# Mutating a nanobody against a NUDIX domain protein

The binder covered a patch of neighboring β-strands, with adjoining helix and loop residues, on a NUDIX domain-containing protein from the Terrabacteria group. The surface mixed glutamates and arginines with nonpolar side chains. All structures here were modeled, so read every binding effect as a prediction, not a measurement.

Target: MEVRFYDSVPDEKLRFAVVIARHAGRWVFCRHRARDTWEAPGGHREPGEAVETTARRELHEETGAEEYALRPVCAYSVTGMDGAGEESFGMLYAAEIERFGALPPLEIERILLAYEPPGPWTYPEVHPKLMAKAAELFP

Starting nanobody: DVQLQASGGGSVQAGGSLRLSCVASQNTLDFGILGWYRQVPGSQRERVALIQDGDITYAGSVEGRFTISRDNAKNSIYLQMNNLKPEDSAVYYCRAFSFSTYWGQGTQVTVSS

In silico complex, binder last:
């Protein structure tokens, strides 16, 4: 898999959002019920949805975040994820979460707050690069 | 650094009104959360009103009486306080939150019976 970063990408190409999130100095990860791996909050854009709305919706659904600041980092692409070699595009966000509510009873089994990324990752060739890129926005 | 300048406090009789203002040194759209808090001596600051991405939340004790608003052209947020009660007496602070927290200096509100 290859990850590339872009200053801008046409909006219609942006098919998902990923949020690199922190709370009180710790990184925020989520684990899907169907997996035994960790990932950053995120997901696919719904029809008619602005990509920032995708980021906000997924952040809440996957972590229970209720009070937070959200900032765009950049567009990015991943090549080779589905075995067809197609480049797929998403928007990378950074979030500082002040307060969590209840975790919605959806796809996420639980969240983890950690000073270091846990293992194993769902996408070990992608998530570390996204974290490094977003880290520039955090104090 | 971000600076917040709060003003508009004063003394008023119960049932009266005051309008607090808070001017930021940069565009208020740069912050994920803007709000007002208050503190009575010897107590922790309590949340009064917040704006997050257009959504507004009030403490139950002020709902229906207080209104938070924003004027992005003036880099300002406001708290309109109506039907004031002696229990509303406190130092009021404005706050901006993004990846850091910024507080204004307090402005005293005193409501007499």

Numbering runs sequentially along each chain, not by an antibody scheme. Mutations are always in the binder, and "the template" means the best design so far.

## Trial 1: Ile33Thr/Asp53Glu/Phe99Tyr

These mutations probably left the binder holding the target less tightly, the prediction suggested. In the template, Ile33 (CDR1) rested on target Glu67 and Tyr68, and Asp53 (CDR2) paired with target Arg56. Phe99 (CDR3) lay against target Ala69, Arg71, Ala94, Ala95, Glu96, Leu137 and Phe138. The variant could not be placed reliably; adding a hydroxyl to that largely nonpolar site was one possible cause.

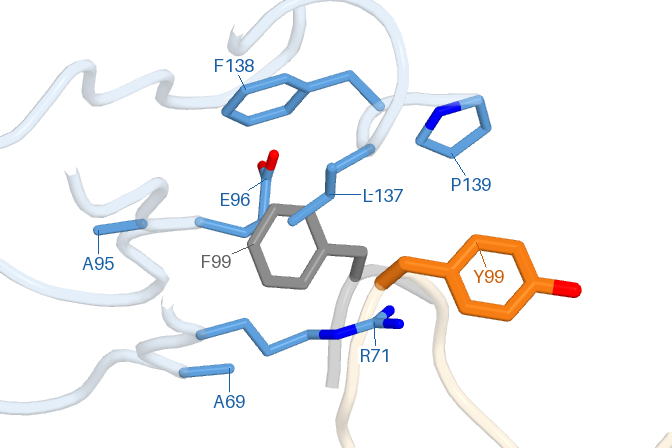
Phe99Tyr overlaid on the template's pose near target Ala69, Leu137 and Phe138, with the old side chain gray, the new orange and target residues blue. The close-ups each come from a single predicted structure, whose polar contacts are dashed; the text goes by what most predictions agree on, which may be fewer bonds.

## Trial 2: Gly32Asp/Ile33Leu/Gln52Asn

For this variant, expected binding was about on par with the template's. Gly32 (CDR1) had only grazed the target, whereas Asp32 met target Ala69 and formed a salt bridge with Arg71. Leu33 shifted onto target Glu98, and binder Asp30 gained a backbone hydrogen bond to Arg71. However, the shorter Asn52 (CDR2) lost Gln52's hydrogen bonds to the backbone of target Glu66 and Tyr68. Gains and losses may have cancelled, and the template stayed.

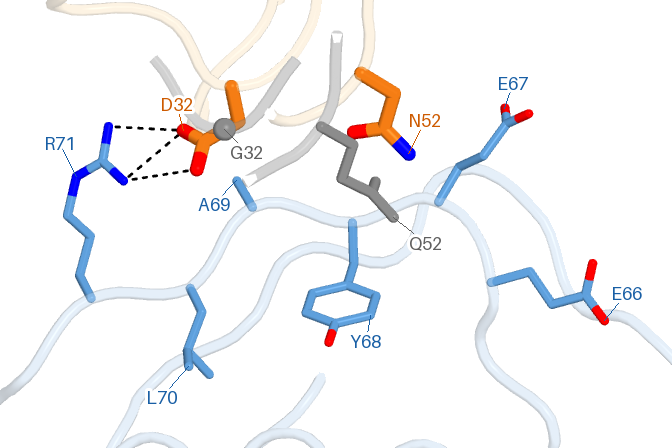
Gln52Asn and Gly32Asp beside target Glu66 through Arg71.

## Trial 3: Asp53Ser/Phe99Ile/Ser100Thr

Owing to this combination, the modeled complex weakened. Ser53 could not keep the salt bridge to target Arg56, and Ile99 lacked the broad face of a ring. Ser100 (CDR3) had merely brushed target Pro139. With no dependable pose, the blame remained unassigned.

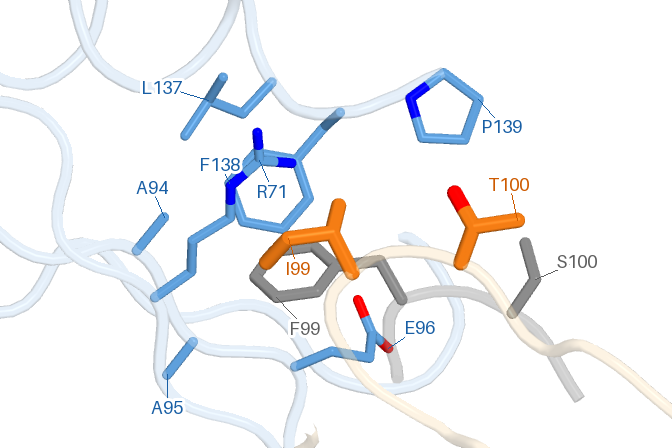
Phe99Ile and Ser100Thr near target Arg71, Leu137, Phe138 and Pro139.

## Trial 4: Leu29Ser/Ile33Leu

In this variant, predicted recognition of the target was poorer than in the template, and its position was uncertain. Leu29 (CDR1) had made no lasting target contact, and Leu33 only changed the branching of the side chain over target Glu67 and Tyr68. The contacts offered no clear explanation.

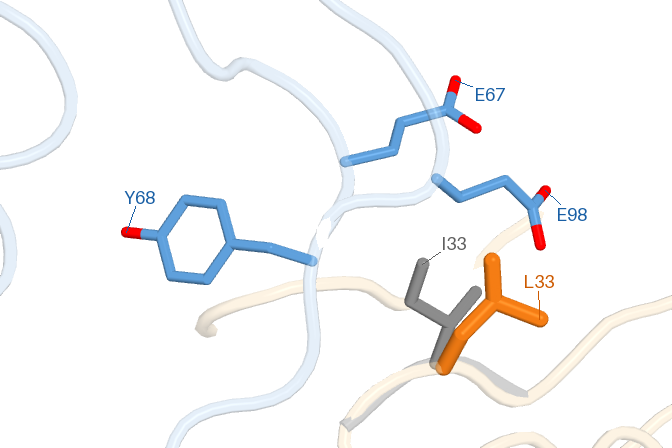
Ile33Leu overlaid on the template's pose near target Glu67, Tyr68 and Glu98.

## Trial 5: Gly32Gln/Phe99Ser

Going by the model, this pair probably loosened the binder's hold. No convincing pose emerged. Serine was presumably too small and polar to replace Phe99 against target Ala69, Leu137 and Phe138, while neutral Gln32 offered target Arg71 no counter-charge.

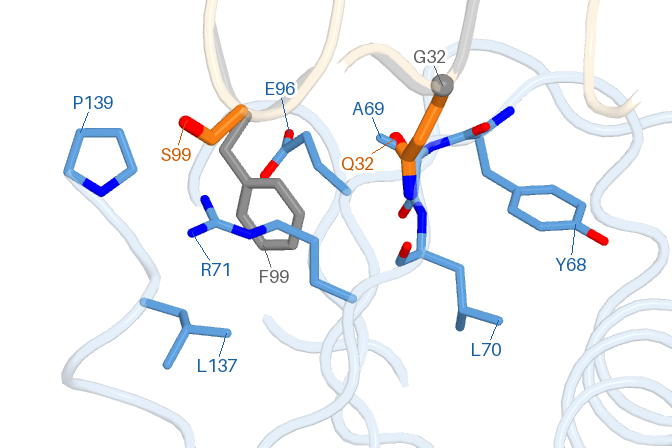
Phe99Ser and Gly32Gln overlaid on the template's pose near target Ala69, Arg71 and Leu137.

## Trial 6: Gly32Asp/Ile33Leu

Expected binding for this variant was stronger than the template's, so it became the new template. Where glycine had offered no side chain, Asp32 packed against target Ala69, hydrogen-bonded to the Leu70 backbone and formed a salt bridge with Arg71. Leu33 kept the contact with target Glu67 but not Tyr68. Trial 2 differed only by Gln52Asn, so that mutation apparently carried a cost in this background.

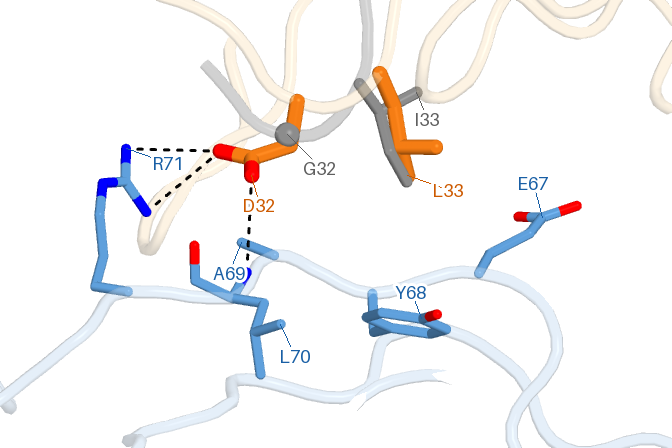
Gly32Asp and Ile33Leu beside target Glu67 through Arg71.

## Trial 7: Leu29Ser/Gln52Asn/Asp53Lys

With these mutations, the predicted complex strengthened greatly, and all three were carried forward. Ser29, like the leucine, made no steady target contact. Asn52 kept the hydrogen bond to target Glu66's backbone but lost the one to Tyr68. Lys53 gave up the salt bridge and lay against target Arg56 despite their like charges.

These contacts did not explain the gain. Both Ser29 and Asn52 had appeared in less successful variants, so context may have mattered.

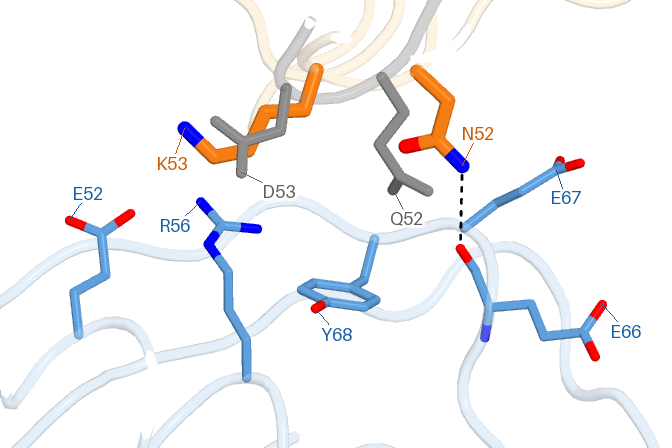
Gln52Asn and Asp53Lys near target Glu52, Arg56, Glu66 and Tyr68.

## Trial 8: Arg95Asn/Phe97Val

Modeled recognition of the target was far poorer here than in the template. In CDR3, Arg95 had formed a salt bridge with target Glu98, and Phe97 had covered target Tyr68, Ala69, Glu96 and Glu98. The variant had no reliable placement, plausibly because it lost both the charge and the ring.

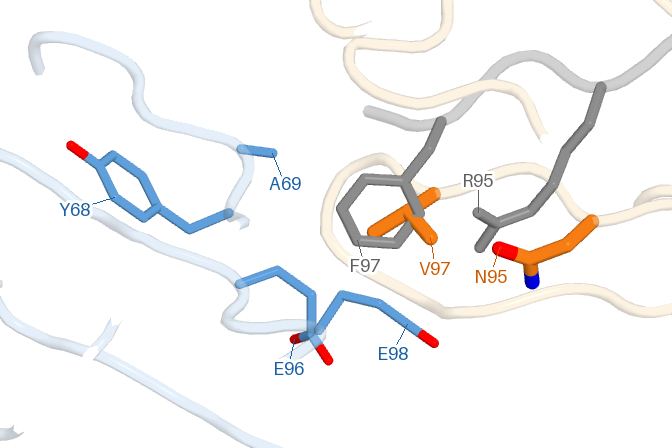
Phe97Val and Arg95Asn near target Tyr68, Ala69, Glu96 and Glu98.

## Trial 9: Thr28Val/Gly54Asp/Thr101Asp

This set probably left the binder gripping more tightly, according to the prediction, and it became the template. The positions, in CDR1, CDR2 and CDR3 respectively, made no stable target contact before or after. Binder Phe97 even lost touch with target Ala69, and binder Ser98 lost a hydrogen bond to target Arg71. Any effect through loop shape or overall charge remained a guess.

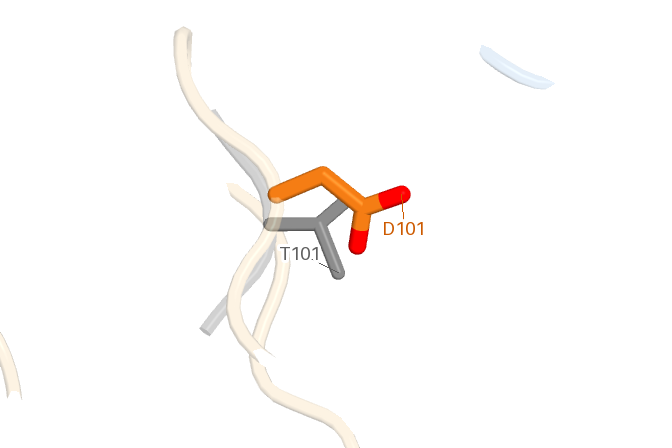
Thr101Asp, with no target residue close enough to draw.

## Trial 10: Asp32Gln/Phe97Tyr/Ser98Glu

For this variant, expected binding was much weaker than the template's, with no trustworthy pose. Gln32 removed the charge that paired with target Arg71, and Tyr97 added a hydroxyl to a packed ring. Ser98 (CDR3) had lightly touched target Ala69, Arg71 and Glu96, so a glutamate there may have been repelled by Glu96.

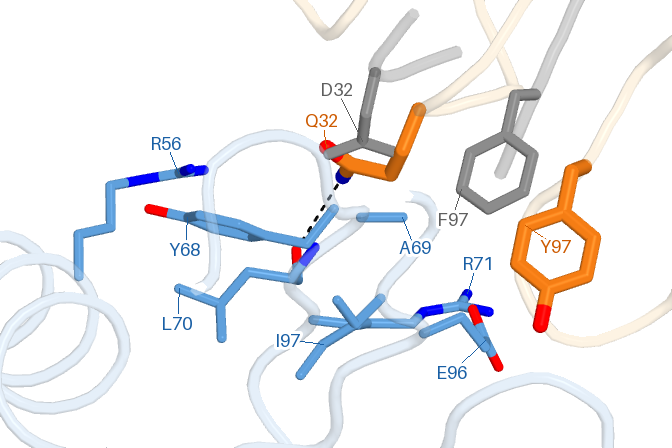
Asp32Gln and Phe97Tyr near target Tyr68, Arg71 and Glu96.

## Trial 11: Asp32Phe/Ser98Val

Owing to this pair, the computed complex weakened sharply and its arrangement became uncertain. Phenylalanine could reproduce neither Asp32's salt bridge to target Arg71 nor its side-chain hydrogen bonding. That seemed the likelier cause, although Val98 also removed a hydroxyl near the same arginine.

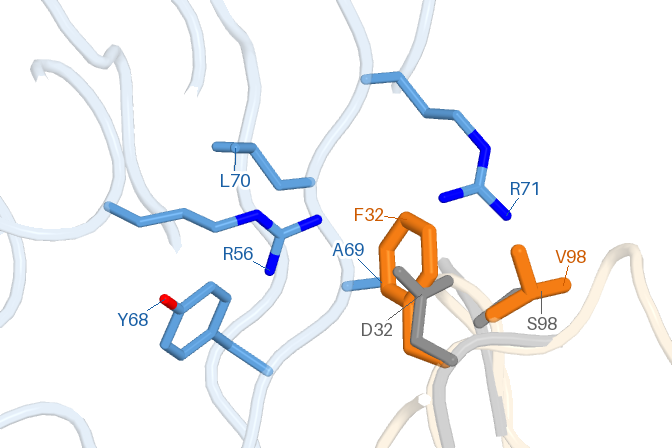
Asp32Phe and Ser98Val overlaid on the template's pose near target Ala69, Leu70 and Arg71.

## Trial 12: Asn52Ser/Phe99Leu

In this variant, predicted recognition fell far below the template's, and the model found no secure placement. Ser52 may have been too short to reach target Glu66's backbone. Leu99 stayed hydrophobic but perhaps could not span the site from target Ala69 to Phe138.

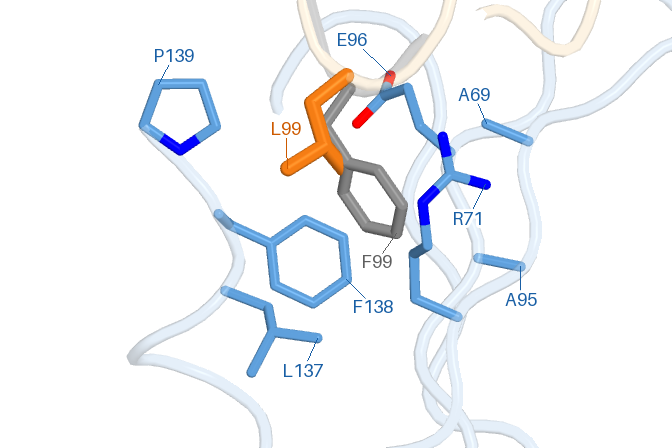
Phe99Leu overlaid on the template's pose near target Ala69, Leu137 and Phe138.

## Trial 13: Asp32Asn/Asn52Lys/Phe97Gln

These mutations probably left the binder much more loosely attached, as modeled. Asn32 kept aspartate's shape without its charge, Lys52 replaced the amide bonded to target Glu66, and Gln97 removed the ring lying on target Tyr68. The pose was unresolved, and any of these could have contributed.

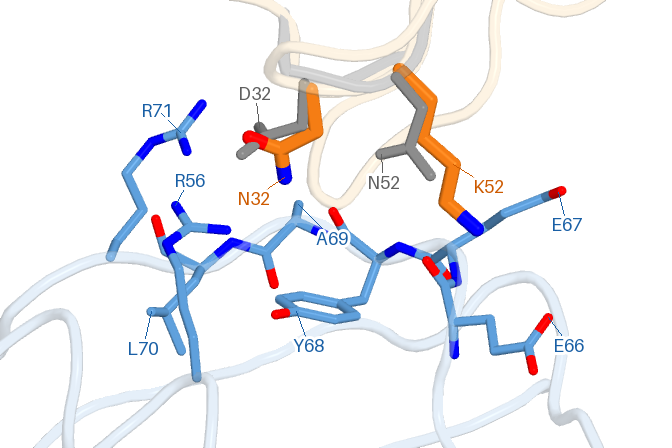
Asp32Asn and Asn52Lys overlaid on the template's pose near target Glu66, Tyr68 and Arg71.

## Trial 14: Val28Thr/Asp32Gly/Lys53Asp

Expected binding for this variant was far weaker than the template's. All three positions reverted to their starting residues, and no clear pose survived. Asp53 could in principle pair with target Arg56 again, but that apparently did not compensate for the other changes, including the loss of Asp32's link to target Arg71.

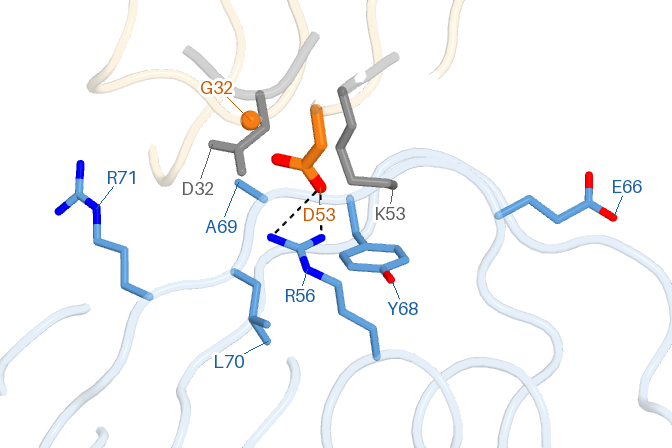
Asp32Gly and Lys53Asp near target Arg56, Leu70 and Arg71.

## Trial 15: Val28Ile/Asp32Gly/Lys53Gly

With this set, the predicted complex weakened greatly and could not be positioned with confidence. Val28 had made no steady target contact, whereas the glycines removed side chains that had met target Arg71 and Arg56. Losing those contacts, or making the loops more flexible, could have been responsible.

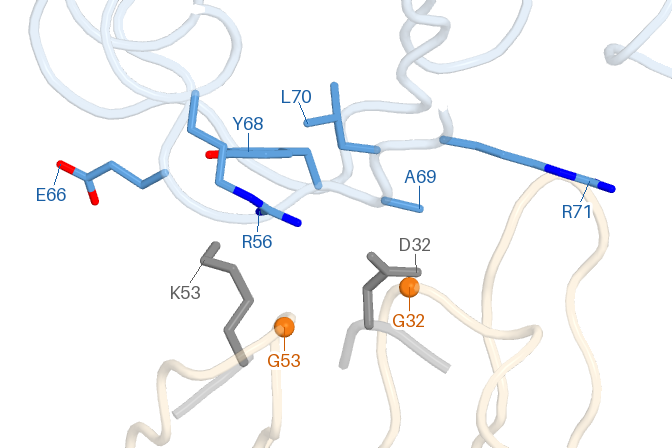
Asp32Gly and Lys53Gly near target Arg56, Ala69 and Arg71.

## What this target wants from a binder

The best design came from trial 9 and carried Thr28Val/Leu29Ser/Gly32Asp/Ile33Leu/Gln52Asn/Asp53Lys/Gly54Asp/Thr101Asp. Its predicted binding was far better than the starting nanobody's, with a confidently modeled interface.

Final nanobody: DVQLQASGGGSVQAGGSLRLSCVASQNVSDFDLLGWYRQVPGSQRERVALINKDDITYAGSVEGRFTISRDNAKNSIYLQMNNLKPEDSAVYYCRAFSFSDYWGQGTQVTVSS

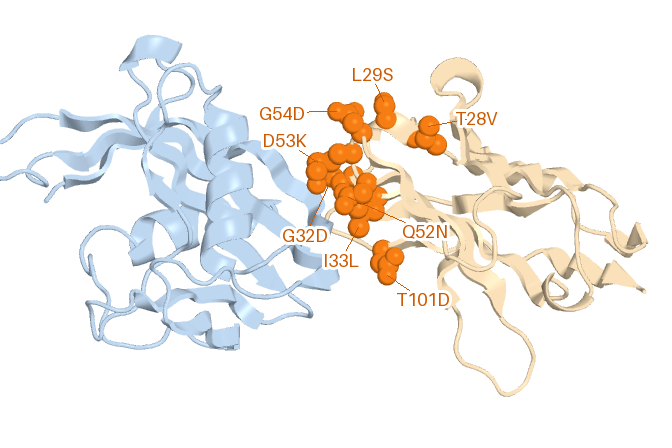
The final complex, with the target pale blue, the binder pale orange and side chains that differ from the start as orange spheres.

The predictions favored binder Phe99 on the largely nonpolar site around target Ala69, Leu137 and Phe138, and binder Phe97 over target Tyr68, Glu96 and Glu98. They also favored complementary charges: binder Asp32 with target Arg71, Arg95 with target Glu98, and framework Arg47 (never varied) with target Glu67. Binder Leu33 and Leu50 supplied aliphatic packing on Glu67, and an amide at 52 reached target Glu66's backbone. A salt bridge to target Arg56 appeared dispensable, since the best design had lysine at 53.

The models argued against replacing either phenylalanine, even with tyrosine, or removing the charge from Asp32 or Arg95. Every such change came with other mutations, so these preferences remain inferences.